Side-chain changes in a minibinder against PAP11

The target is probable plastid-lipid-associated protein 11, chloroplastic (PAP11), from Arabidopsis thaliana.

Target sequence: CSIFANPAQRAKRKLLELISEEDRGLRTQKDPKKRDEIVNAIESMTVIGRSSITTDDSLSATWRLLWTTEKEQLFIIEKAGLFGTTAGDVLQVIDVNKRILNNVITFPPDGVFFVRSDIDIASPQRVNFRFNSAVLRGKNWELPLPPFGKGWFENVYMDGEIRVAKDIRGDYLIVDRAPYNWTESFV

Starting binder sequence: DPEEELKKALEALERLIRALKLLPESPEAYLELAKLLLRAAKLLARAAVEEDRAGNYQEALLLYYQAIFVLFRALMYLELALEQETDPSRREQLERLIKELEDKITEYMERAYQLMEKLS

Predicted starting complex, target first:
Amino acid sequence: CSIFANPAQRAKRKLLELISEEDRGLRTQKDPKKRDEIVNAIESMTVIGRSSITTDDSLSATWRLLWTTEKEQLFIIEKAGLFGTTAGDVLQVIDVNKRILNNVITFPPDGVFFVRSDIDIASPQRVNFRFNSAVLRGKNWELPLPPFGKGWFENVYMDGEIRVAKDIRGDYLIVDRAPYNWTESFV
Amino acid sequence: DPEEELKKALEALERLIRALKLLPESPEAYLELAKLLLRAAKLLARAAVEEDRAGNYQEALLLYYQAIFVLFRALMYLELALEQETDPSRREQLERLIKELEDKITEYMERAYQLMEKLS
Repeated sequence: CSIFANPAQRAKRKLLELISEEDRGLRTQKDPKKRDEIVNAIESMTVIGRSSITTDDSLSATWRLLWTTEKEQLFIIEKAGLFGTTAGDVLQVIDVNKRILNNVITFPPDGVFFVRSDIDIASPQRVNFRFNSAVLRGKNWELPLPPFGKGWFENVYMDGEIRVAKDIRGDYLIVDRAPYNWTESFV
Repeated sequence: DPEEELKKALEALERLIRALKLLPESPEAYLELAKLLLRAAKLLARAAVEEDRAGNYQEALLLYYQAIFVLFRALMYLELALEQETDPSRREQLERLIKELEDKITEYMERAYQLMEKLS
């Protein structure tokens, strides 16, 4: 069966296998050799995706975190226990036509932290973003928080299932398309 | 005036966060930001305790969460500073401060939970 898989399908399956036991990147932080293996696999995906346009309408989706090296996101996930909870799905909600990006961390059953951003398409694979506002919300309360940061990310590979990105700080992100849509009223 | 000092600390925090885009990622920048966050958290916690003692549990709960979140941000920057620190004595000092902050976050979360039960 797999003898007919093209090289791109094999590279994608290898990448997904490498990240499958990494707890969205928490285990990878403690294992430089594993990080290097995953980064090498990302480089293969970058070559495969090199000429594609990854900023068209198909970028608009609710994307769910599979793996990242981004330290702030991983810190929030790792330390959720200090707040008496655990981190659920971690999302990027993108709408290219409306030029928005929401970064979301869920804390079931009722908690959510999200950052609203404006985006603009800088090139066929690069998106610029600027954070506008941030909110921490629980069951019966909501706390606006100061946002931070601006930058860019490049989607070096994207298909109907996953997206692989690099950002201005040299961090990596691997996400899949969630089977649901998230909105700000979703809590 | 404790309320005016809190307002000034929150304003200083906002200015520093905006300026973070201009600062290089460095142990010195992380430590400076953590210091300002710790100052703001201390003021928020004092306000929370005052409201708590006065029986204003809704106000106390909000202030405790604000203090906790500010401490959590300070903790992150201290851990980033620790990752870059090579001097053993300084590393040990950072580890002790990190532990103290984790203990404070836990303490305030426990009180916040108690207040939520009183308000339910």

All structures and binding outcomes here are computed predictions, and none comes from an experiment.

The first variant makes F69M and M109Y in the starting binder, which is the template until a variant outranks it. F69 on helix 3 rests against target L145, and M109 on helix 4 against target F83. Predicted binding strength is lower than for the template, and both changes are dropped. The variant has no reliable modelled pose, so the loss cannot be traced to either change.

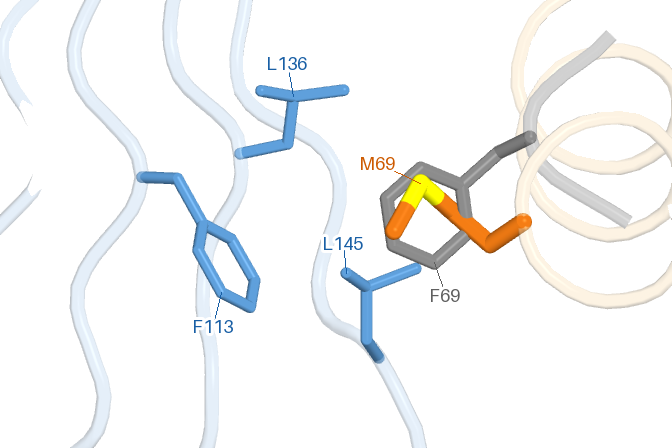
Binder change F69M, with the old side chain in gray, the new one in orange, and target F113, L136 and L145 in blue. Throughout, dashed lines are the polar contacts of just the one model drawn; the description keeps to bonds found in a majority of the models.

Y65M and F72L both replace aromatic residues on helix 3. Y65 touches target W141, while F72 lies among target F75, I76, K79 and F83. This binder is predicted to bind about as tightly as the template, which stays. M65 meets target L143 instead, and L72 keeps only target F75 and F83. Other contacts shift too, and new ones, such as binder L61 with target L143, may offset the losses.

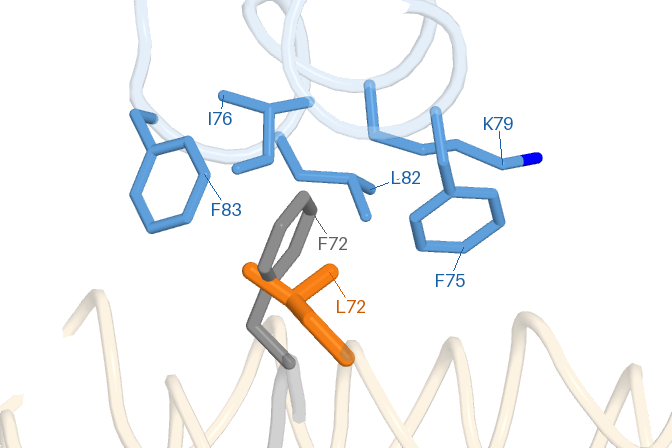
Binder change F72L with target F75, I76, K79, L82 and F83.

I17L on helix 1 is paired with Y65F. I17 sits against target P146 and F148, and Y65 against target W141. The pair is expected to strengthen the complex, and this variant becomes the template. L17 only grazes target F148, whereas F65 contacts target L136, W141 and L143. A ring without the hydroxyl plausibly suits this nonpolar strand surface, though neither change is tested alone.

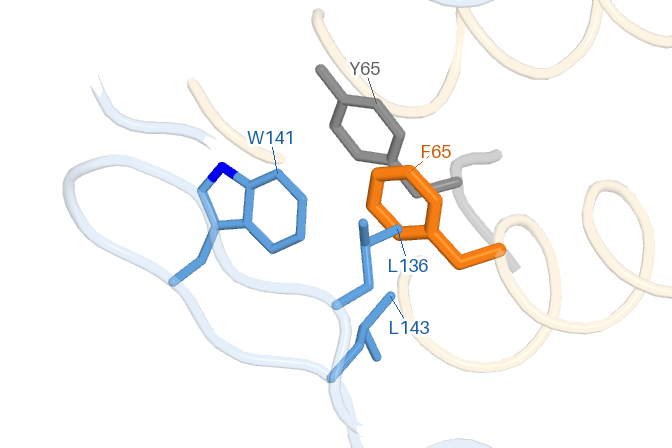
Binder change Y65F with target L136, W141 and L143.

I105Y alters a helix 4 residue in light contact with target L82 and F83. In this variant, the binder's predicted hold on the target is far weaker, so I105 stays. No dependable bound arrangement emerges. The position may lack room for a long, rigid ring with a polar tip.

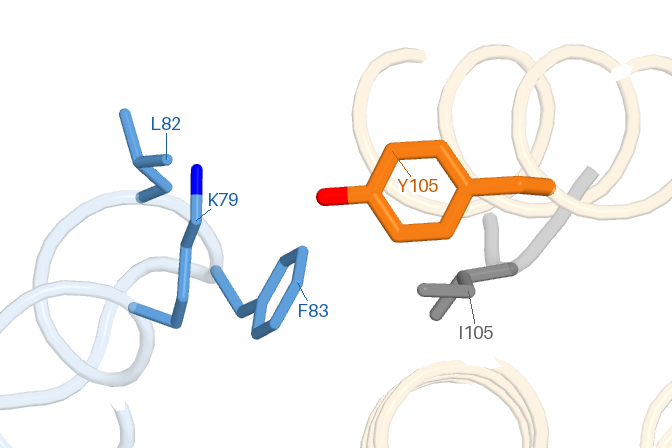
Binder change I105Y with target K79, L82 and F83.

T106Q, also on helix 4, replaces a threonine that just brushes target L82. Computed binding strength seems about level with the template, and the change is not kept. Q106 hydrogen bonds to the backbone of target L82, but binder F65 loses target L136 and L143, and binder E25 comes near the like-charged target E72. These shifts may cancel any benefit of the bond.

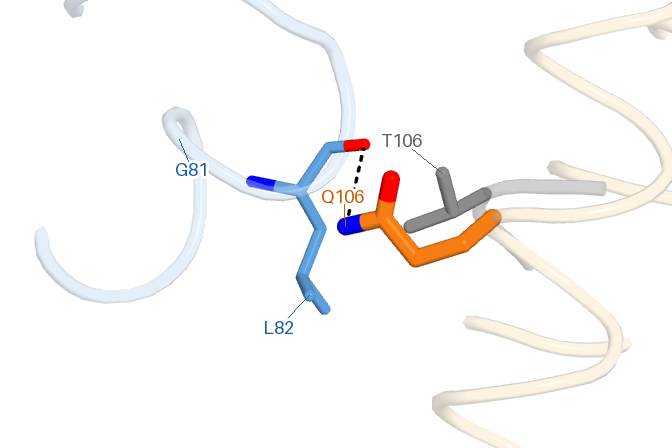
Binder change T106Q with target G81 and L82.

T106R replaces the same threonine at the edge of target L82. Following this change, the binder is predicted to bind more tightly, and R106 joins the template. The arginine lies against target L82 with no salt bridge seen, which suggests that the gain comes from the hydrocarbon part of its long side chain covering the leucine.

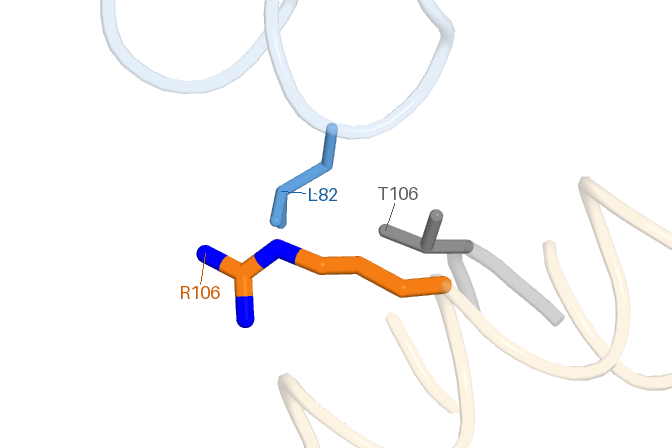
Binder change T106R with target L82.

E79I changes a helix 3 glutamate that leans on target F75 and forms a salt bridge with target K79. It is expected to leave the complex about as stable as before, and the template keeps E79. I79 still touches target F75 but cannot form the bridge. New contacts, binder K21 with target K150 and a salt bridge from binder E25 to target K71, may compensate.

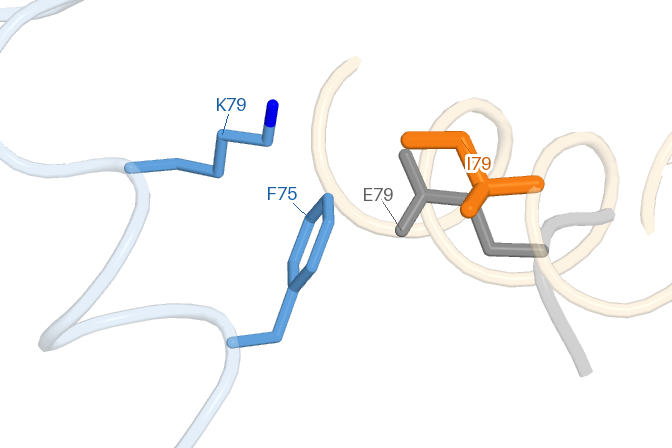
Binder change E79I with target F75 and K79.

F65Q puts an amide in place of the ring that meets target L136, W141 and L143. The modelled hold on the target is much weaker, and F65 stays. Q65 reaches only target W141. A polar side chain probably covers the leucines poorly, and added contacts from binder K21 to target G149 and K150 do not make up for it.

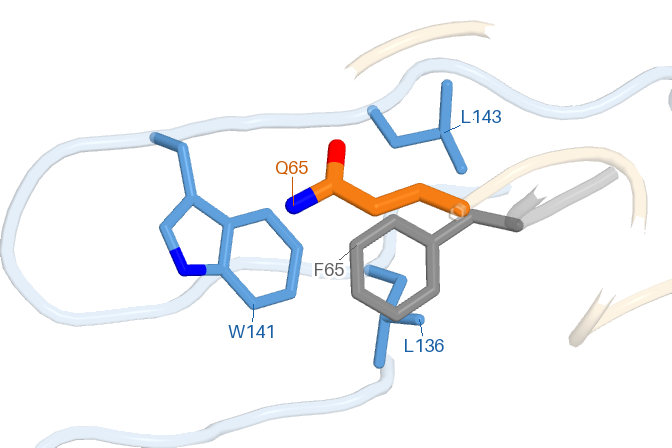
Binder change F65Q with target L136, W141 and L143.

M76I exchanges a helix 3 methionine lying across target E72 and F75. Predicted binding strength is far lower than for the template, which keeps M76. The variant cannot be placed on the target with confidence. Isoleucine is also hydrophobic, but it is shorter and branches near the backbone, so reach and flexibility may be what matter here.

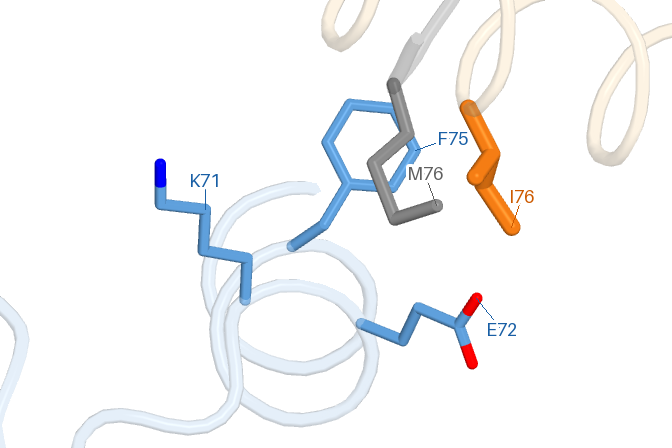
Binder change M76I with target K71, E72 and F75.

F72W enlarges a ring that, in the current template, sits among target F75, I76, K79, L82 and F83. This binder is predicted to bind much less tightly, and F72 stays. There is no trustworthy pose to inspect. Since the smaller leucine is tolerated alongside Y65M, the likely explanation is that tryptophan overfills the site.

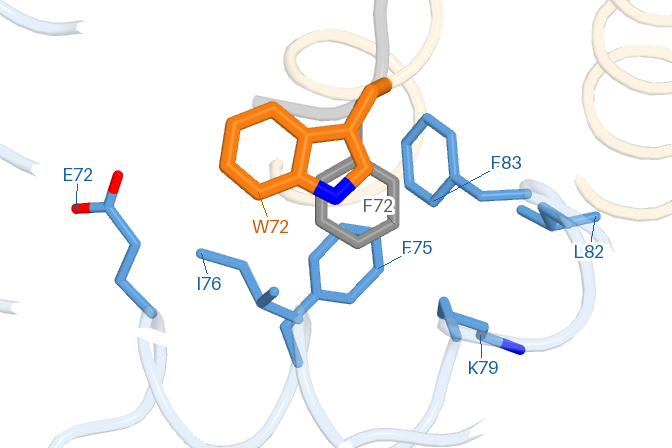
Binder change F72W with target E72, F75, I76, K79, L82 and F83.

M116E places a carboxylate near the end of helix 4, where methionine touches target W141. The change is expected to strengthen the complex greatly and enters the template. E116 lies against target K139 and W141, hydrogen bonding to the backbone of the first and to the second. Binder L61 and L62 also gain contact with target W141, and binder I105 with target F83. Glutamate likely anchors this edge by adding directional bonds while keeping the packing.

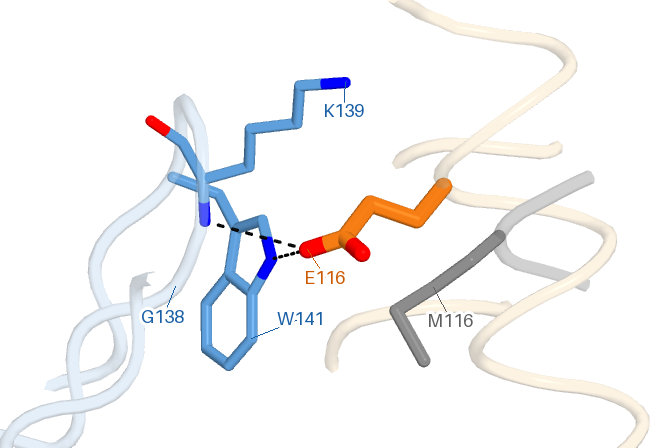
Binder change M116E with target G138, K139 and W141.

L17M is combined with L80Q on helix 3. In the current template L17 rests on target P146 and F148, and L80 skims target K71. The binder's predicted hold is weaker, and neither change is kept. M17 touches its partners only lightly, and Q80 has no persistent one. Binder L13 loses target P146, binder F69 loses target F113, and binder E116 loses its bond to the target K139 backbone. Looser seating may explain the result, and either change could cause it.

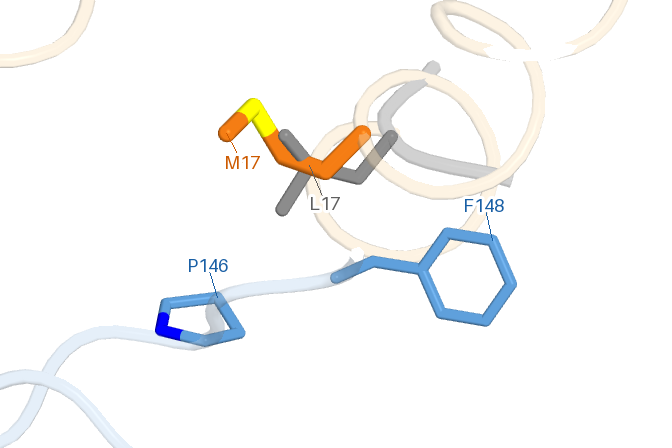
Binder change L17M with target P146 and F148.

R73V and M76V place valines on helix 3. R73 forms a salt bridge with target E72 and touches target F148, while M76 covers target E72 and F75. Computed binding strength is far below that of the template, which stays. No convincing pose is found. A short, branched residue at 76 echoes M76I and may be enough to explain the drop, leaving the cost of R73V unknown.

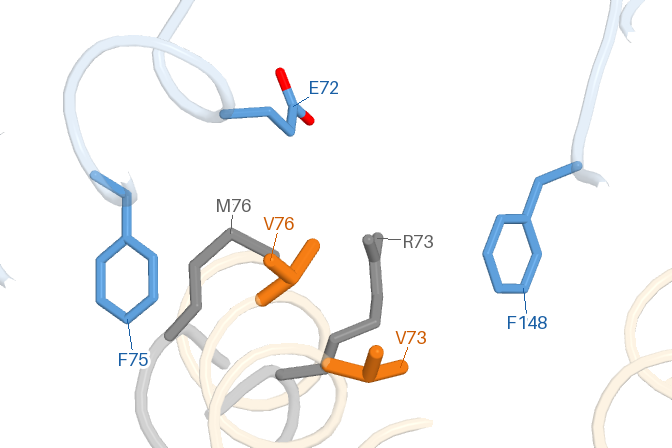
Binder changes M76V and R73V with target E72, F75 and F148.

L17F swaps in a ring for the leucine on target P146 and F148. This binder is predicted to bind about as tightly as the template, so L17 stays. F17 keeps the same partners, and binder F69 now reaches them too, while binder I105 loses target F83. This target loop appears to accept either side chain, with no net gain from extra bulk.

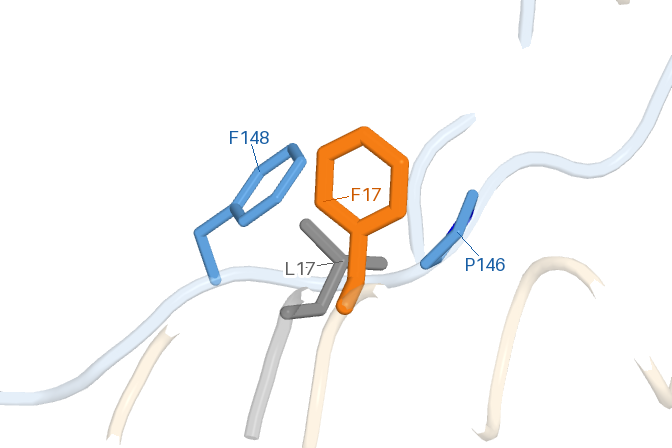
Binder change L17F with target P146 and F148.

The best design overall is the M116E variant, which also carries I17L, Y65F and T106R. It ranks far above the start in predicted binding, and its interface is modelled with confidence.

Final binder sequence: DPEEELKKALEALERLLRALKLLPESPEAYLELAKLLLRAAKLLARAAVEEDRAGNYQEALLLYFQAIFVLFRALMYLELALEQETDPSRREQLERLIKELEDKIREYMERAYQLEEKLS

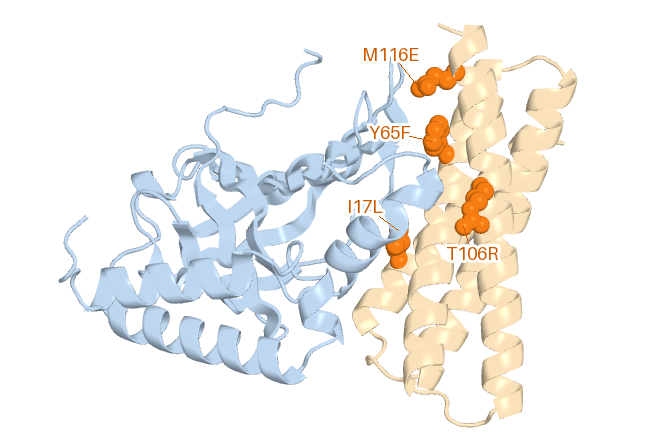
The whole final complex, with the target in pale blue, the binder in pale orange and the side chains that differ from the start as orange spheres.

The predictions favor a closely fitted hydrophobic face on binder helix 3: F72 among target F75, I76, K79, L82 and F83, a flexible M76 across target E72 and F75, and a nonpolar residue at 65, phenylalanine in the best design, on target L136 and W141. Binder F69 on target F113 and L145, and binder I105 and M109 near target F83, extend this surface. At binder position 17, leucine and phenylalanine serve about equally.

Around that face, the predictions favor glutamate at binder 116, hydrogen bonding to target W141 and the K139 backbone, and arginine at binder 106 against target L82. Other polar contacts need not shift the balance, as T106Q and E79I show. The predictions argue against bulkier rings at binder 72 and 105, glutamine at 65, and short side chains branched near the backbone at 76.